Mutations in a minibinder against a bis(5'-nucleosyl)-tetraphosphatase

The target was the asymmetrical bis(5'-nucleosyl)-tetraphosphatase from Chlamydiia.

Target sequence: MATKKEYSYGIVPLAQLEDGWHVLLVQSHAGHWGFPKGHPDPHETAWEAAQRELFEETGLKVCKLLSDQTFEESFYFKFEGVLIHKTVIYYIAQVAGEVKRMEEEIKAVQWLPLSQAADCITFDQGKNICRQALQIVSEI

Starting binder: GLSEEERREFVEDIALIIESFANYGVEEIEDVVKEMYEEYGIDYDEEEFEKFLKELKEIVKLYKKDKKEAKKQLKELGEKYGAPFYEEVIEKLQ

Structure prediction before any mutation:
Amino acid sequence: MATKKEYSYGIVPLAQLEDGWHVLLVQSHAGHWGFPKGHPDPHETAWEAAQRELFEETGLKVCKLLSDQTFEESFYFKFEGVLIHKTVIYYIAQVAGEVKRMEEEIKAVQWLPLSQAADCITFDQGKNICRQALQIVSEI
Amino acid sequence: GLSEEERREFVEDIALIIESFANYGVEEIEDVVKEMYEEYGIDYDEEEFEKFLKELKEIVKLYKKDKKEAKKQLKELGEKYGAPFYEEVIEKLQ
């Protein structure tokens, strides 16, 4: 029986403040902290899906893509008897706007200094992506 | 046997399964690991494999509480049952 593959796209949302770069983290209703993401709509590119999901979930818009690199996390789970291998691909971007969380999907949001945010992310793969984002902006 | 690419994929898949089920709950890990062995065509003795899967599940329950101890027990498990590529799997674990 073949494993079903699923993809989601998201953005590590960064803002540059006087005291340094900050990242917005979102908390799912399961209590997990990470980055905004979701499934693509039909005919969307990965980048289009990532931007739409950022706006829908947080109200934020992309100002500038900060790297040509993408980063991914993946995991397995079973749903209705089907083994799913889910991969989430993240872009690193500077964002702006007033945060308006989508209460149906997002329990809480939090801006944190990027240098400290990895400790607040629930899963190790997200922590590693956060550290990669920090490395990227420190090279600008 | 497995090609180099199939071996790499198997190692990555098993490591990811362990991490995933440690994070989200271990209830189906036995079935999922068995499905993965079958997908890659890895032969196993049914009676011994059943014991291996039960022991694996108990170790994965420990993983988030004490990764170092869980990795040690995973190595002992792999040695005990001759699990394919178990050292590479452990090396892939985060």

All structures and binding changes described here were computed, not measured.

The predicted interface for D13Y+I17L+N23I+Q94T was far worse than that of the parent, the starting binder. In the parent's first helix, D13 hydrogen-bonded to target Y76, I17 lay against the same ring, and N23 touched target F123. Binder Q94, at the chain end, hydrogen-bonded to target N128. The variant could not be placed reliably, so the loss of those hydrogen bonds was only a possible cause.

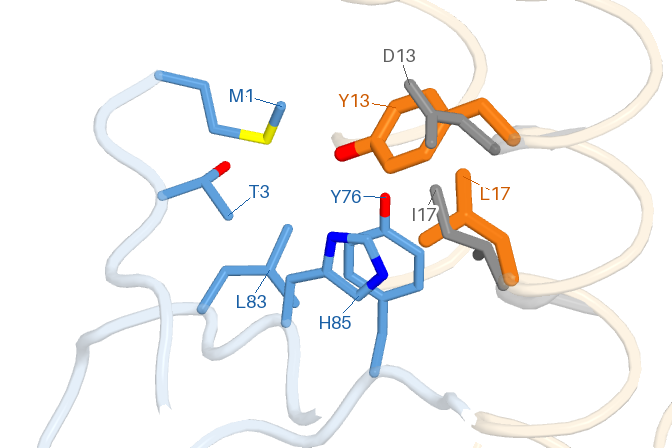
D13Y+I17L near target Y76, L83 and H85, with old side chains in gray, new ones in orange and target residues in blue. Each close-up shows one of several predicted models, with close polar atoms joined by dashes; the text follows the consensus of the predictions, so the two can differ.

Swapping in L16F+E35D gave a far weaker predicted binder. L16, on the parent's first helix, nestled among target S74, F75, Y76 and H85, while E35, on its second helix, formed a salt bridge with target K78. No dependable binding geometry emerged. A rigid ring may have crowded the leucine site, and the shorter aspartate may have fallen short of the lysine.

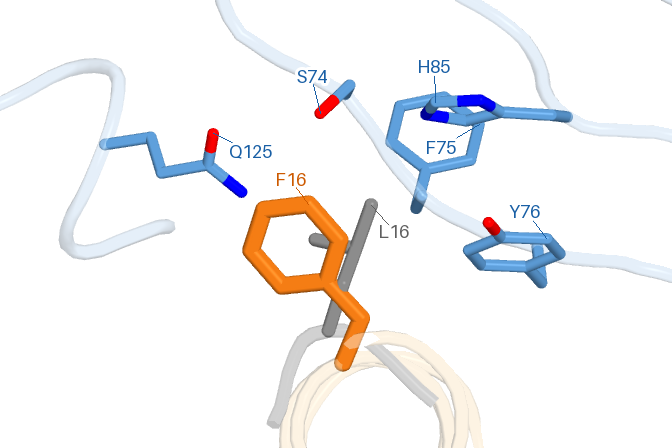
L16F beside target S74, F75, Y76 and H85.

Once I17E+Y24F was introduced, modelled binding became much weaker. Binder I17 had rested on target Y76, and Y24, further along the first helix, on target H32, F75 and F123. The new contacts were uncertain. Burying a carboxylate beside an aromatic ring could have been costly, but that could not be separated from removing the tyrosine hydroxyl.

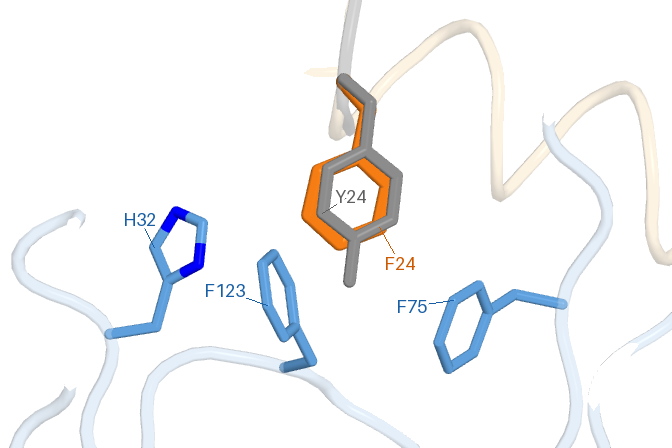
Y24F overlaid on the parent's pose, with target H32, F75 and F123.

For I17V+E28M+E39Y+K67M, the computed interface was much poorer than the parent's. Valine shortened the binder side chain against target Y76. Methionines replaced binder E28, which touched target K78, and K67, which reached from the fourth helix to pair with target D124. Binder E39 had only grazed target M1 and T3. The variant's placement was unresolved, though removing two charges that complemented the target plausibly hurt.

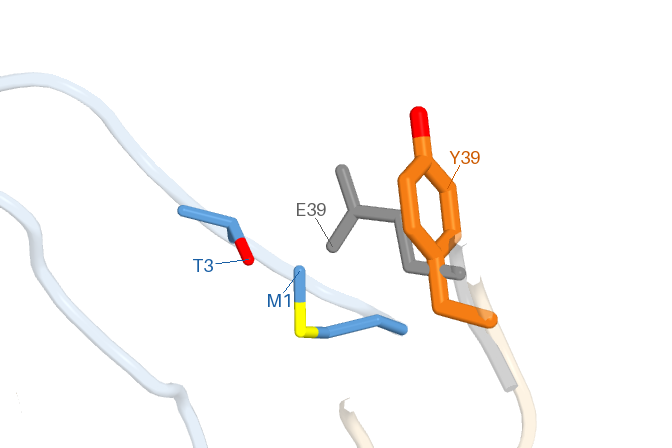
E39Y near target M1 and T3.

With D13L+V32S+E35F+E39L swapped in, the binder was expected to end up far weaker. Its new side chains could make neither the hydrogen bond from position 13 to target Y76 nor the salt bridge from 35 to target K78. Serine also offered less nonpolar surface where binder V32 had met target K78 and L83. Without a trustworthy model of the complex, no single mutation could be blamed.

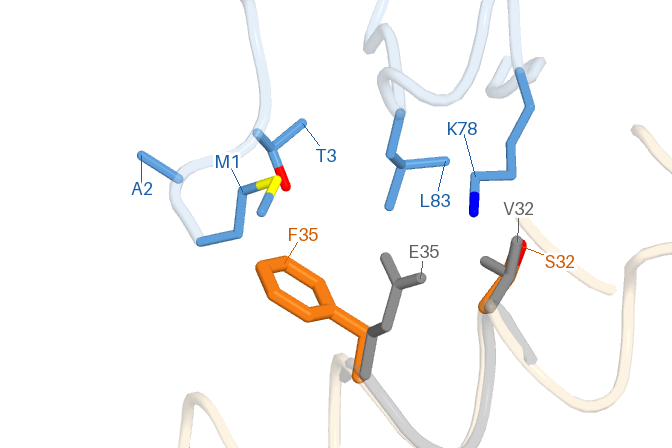
E35F+V32S overlaid on the parent's pose, with target M1, T3, K78 and L83.

Introducing L16F+S20I made predicted binding far weaker and left no convincing docked arrangement. S20, in the parent's first helix, sat against target F75 and Y76 and hydrogen-bonded to the backbone of Y76. Isoleucine lacked the hydroxyl and was probably too bulky for so close an approach to the strand. Binder F16 may again have added crowding.

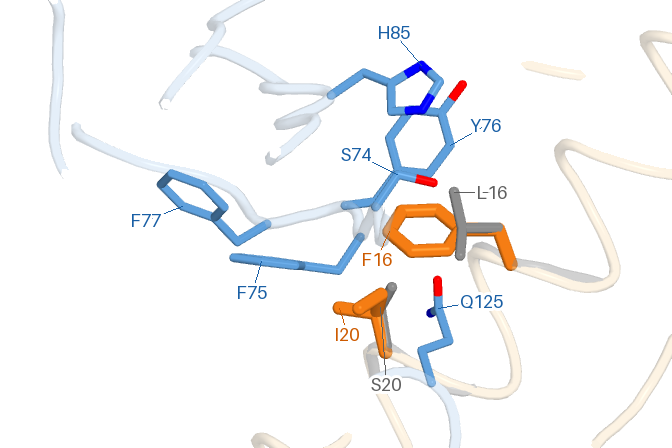
L16F+S20I overlaid on the parent's pose, with target S74, F75, Y76 and H85.

The modelled interface for L16T+E35Q was worse than that of the parent. Binder T16 kept contact with target F75 and Y76 but lost S74 and H85. Binder Q35 exchanged the salt bridge to target K78 for contact with L83 and hydrogen bonds to T3 and the M1 backbone. Binder E28 now paired with target K78, and binder E39 hydrogen-bonded to target T3. These polar gains apparently did not repay the packing lost at position 16.

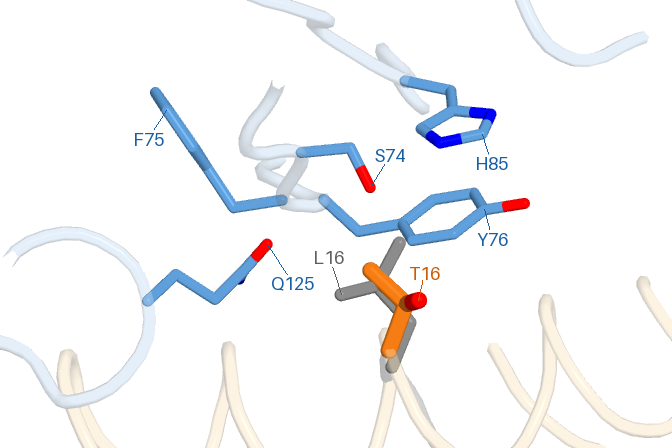
L16T with target S74, F75, Y76 and H85.

Swapping in D13N+Y24N left a much weaker binder in the prediction. Binder N13 preserved both the hydrogen bond and the packing with target Y76. Binder N24, however, only brushed target H32 and F123 and no longer reached F75. This pointed to position 24, where asparagine seemed too short to cover the aromatic patch.

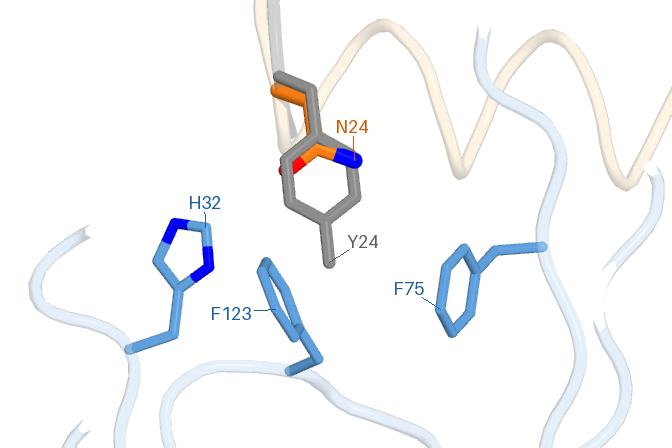
Y24N facing target H32, F75 and F123.

Once E35F+M36F was introduced into the second helix, predicted binding became tighter. Binder F35 gave up the salt bridge to target K78 and spread over target M1, T3 and L83, while F36 kept target Y76 and added L83. Binder E28 took over the salt bridge, and V32 gained contact with target M1. The benefit probably came from burying more nonpolar surface while keeping the lysine paired. This variant became the parent.

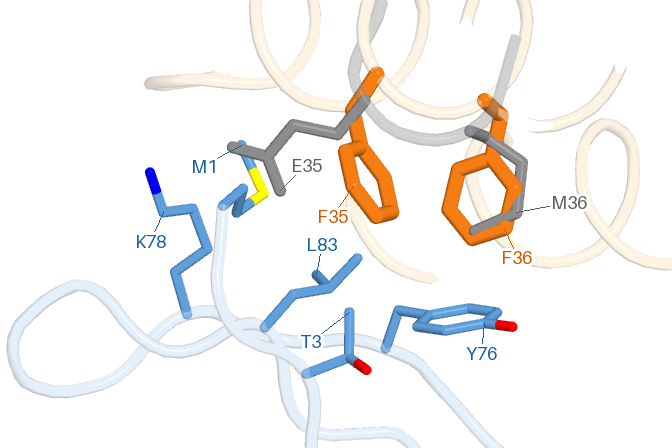
E35F+M36F among target M1, T3, Y76, K78 and L83.

The predicted interface for E19P+Y24M+F35E+F36M fell far below that of the new parent. The mutations removed both recently added rings from target L83 and took the binder's tyrosine off the aromatic patch. Binder E19 had scarcely reached target Q125, but proline there could have distorted the first helix between L16 and S20. No reliable structure was available to check this.

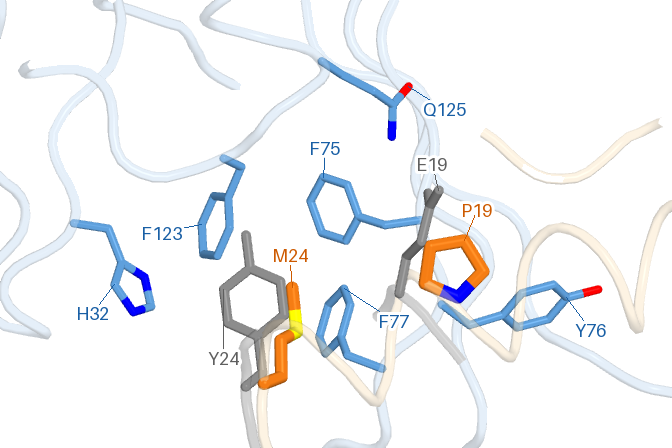
Y24M+E19P near target H32, F75, F123 and Q125.

With A15V+Y24N+E28A+F35D swapped in, computed binding ended up far weaker, and the binder's position was uncertain. Binder A15 had made no consistent contact, whereas Y24 had covered the target's aromatic patch, E28 had paired with target K78, and F35 had lain over target M1, T3 and L83. Shrinking all three probably stripped too much from the interface.

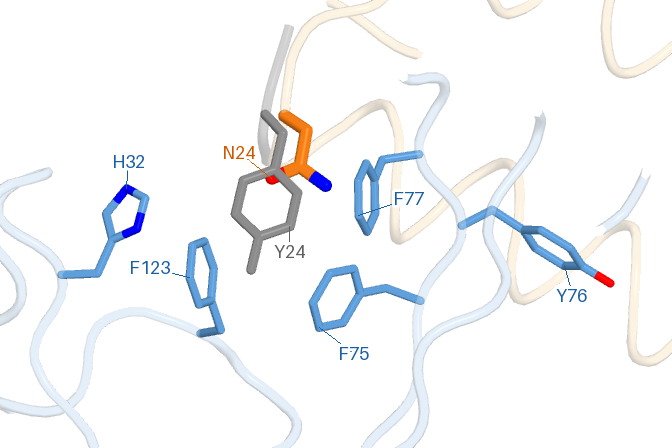
Y24N with target H32, F75, Y76 and F123.

On introduction of N23E+Y24R+E28N+I90V, the design became a tighter predicted binder. Binder E23 kept target F123 and added packing and a backbone hydrogen bond with target D124, despite their like charges. Binder R24 lay on target F75 and F123 without reaching H32, its long, flat-tipped cationic side chain plausibly suiting those rings. Binder N28 still touched target K78 but lost the salt bridge, and V90, in the fifth helix, had no lasting contact. Binder F21 regained contact with target Y76, while Q94 lost its bond to target N128. All four mutations passed into the parent, their separate contributions unknown.

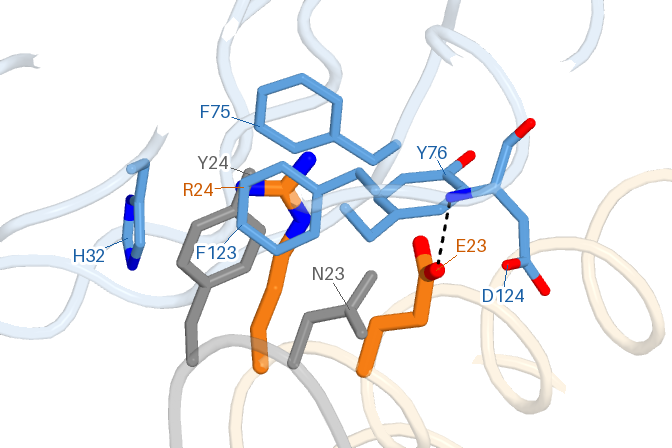
Y24R+N23E beside target H32, F75, F123 and D124.

The interface computed for L16K+F35K was far worse than the parent's. Binder L16 had filled the site at target S74, F75, Y76 and H85, and F35 had covered target M1, T3 and L83. The lysines could not be located with confidence, but either would probably have paid to shed water at these packing sites.

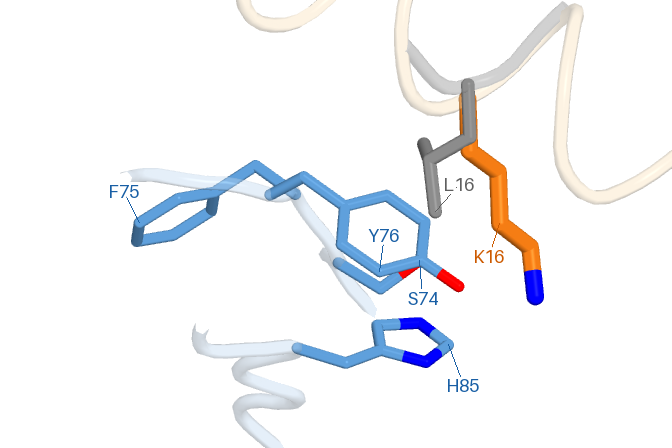
L16K overlaid on the parent's pose, with target S74, F75, Y76 and H85.

Swapping in D13P+L16A+R24Q+F36R produced a far weaker modelled binder with no settled orientation. In the parent, D13, L16 and F36 all converged on target Y76, and R24 lay on target F75 and F123. Proline removed a hydrogen-bonding side chain and may have disrupted the helix, alanine likely left a gap, and R36 brought charge toward target Y76 and L83.

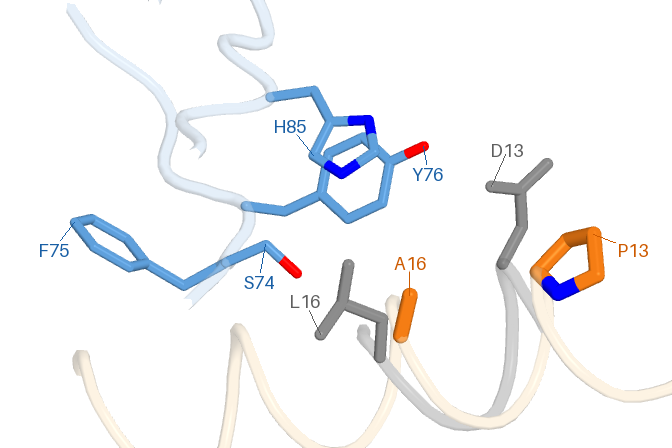
L16A+D13P overlaid on the parent's pose, with target S74, F75, Y76 and H85.

Once I17V+S20L+N28Y+F35S was introduced, expected binding became much weaker. Leucine removed the binder hydroxyl that bonded to the target Y76 backbone, and serine removed the ring over target M1, T3 and L83. Both were plausible causes, although the complex was too uncertain to exclude the smaller V17 by target Y76 or the larger Y28 by target K78.

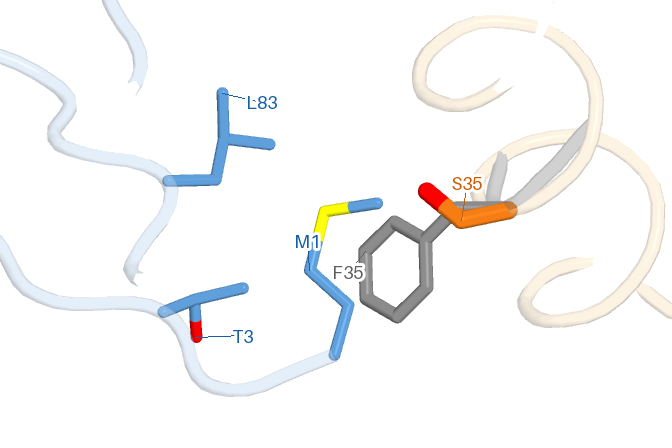
F35S overlaid on the parent's pose, with target M1, T3 and L83.

The predicted interface for N28D+F36M+E39K+F85Y was better than that of the parent. Binder D28 touched target K78 as the asparagine had, and M36 kept target Y76 but lost L83. Binder positions 39, in the second helix, and 85, in a loop, made no persistent contact before or after. Restoring negative charge near target K78 may have helped, but the contacts did not explain the gain. This variant was carried forward as the parent.

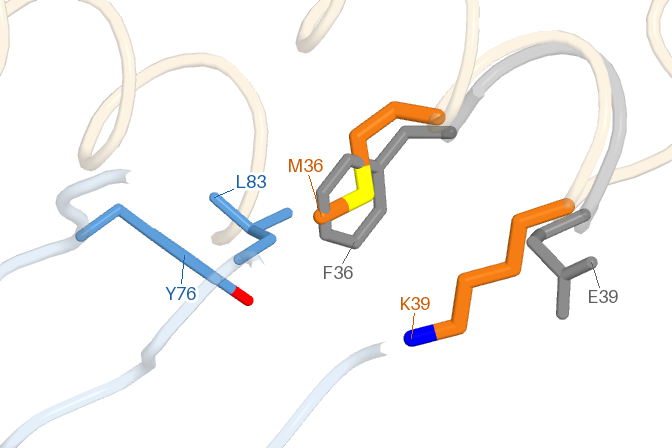
F36M+E39K with target Y76 and L83.

With R24Y+D31G swapped in, the binder ended up far weaker in the model. Binder Y24 lay on target F75 and F123 as arginine had, but neighboring E23 lost its packing against target D124. Binder D31 had formed a salt bridge with target K78, whereas G31 merely skimmed target M1. The lost charge pair, a second helix loosened by glycine, or the missing arginine could each have contributed, and the parent was kept.

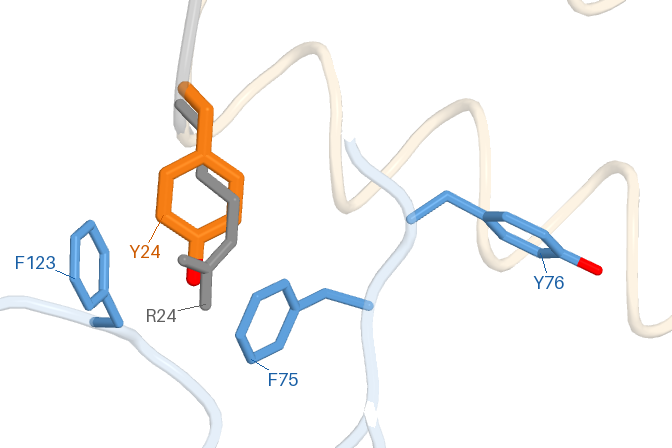
R24Y beside target F75, Y76 and F123.

The best design overall was therefore the starting binder with N23E+Y24R+E28D+E35F+E39K+F85Y+I90V. Its interface was modelled with confidence, and its predicted binding was far better than at the start.

Final binder: GLSEEERREFVEDIALIIESFAERGVEDIEDVVKFMYEKYGIDYDEEEFEKFLKELKEIVKLYKKDKKEAKKQLKELGEKYGAPYYEEVVEKLQ

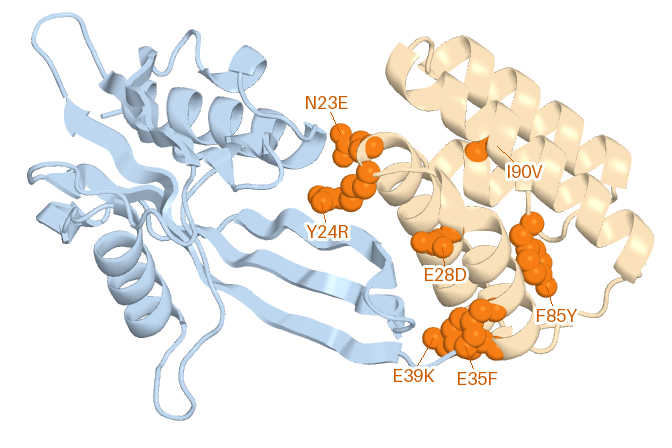
The whole final complex, with the target in pale blue, the binder in pale orange and side chains that differ from the start as orange spheres.

Because mutations always came in groups, preferences at single positions remained inferences. The predictions favored a first helix fitted closely to the target strand around F75 and Y76. On the binder, that meant a hydrogen-bonding side chain at 13, leucine at 16, nonpolar packing from I17 and F21, and a small serine at 20 to reach the target backbone. Toward target F123 and D124, they favored binder E23 together with a long side chain at 24, arginine in the best design, and K67 kept as a salt-bridge partner.

On the second helix, the predictions favored nonpolar V32 and F35 over target M1 and L83, methionine or phenylalanine at 36 against target Y76, and acidic residues at 28 and 31 near target K78. They disfavored variants that put proline or glycine into the contact helices, resized or charged binder position 16, enlarged 20, shortened 24, or replaced the ring at 35 with a polar side chain.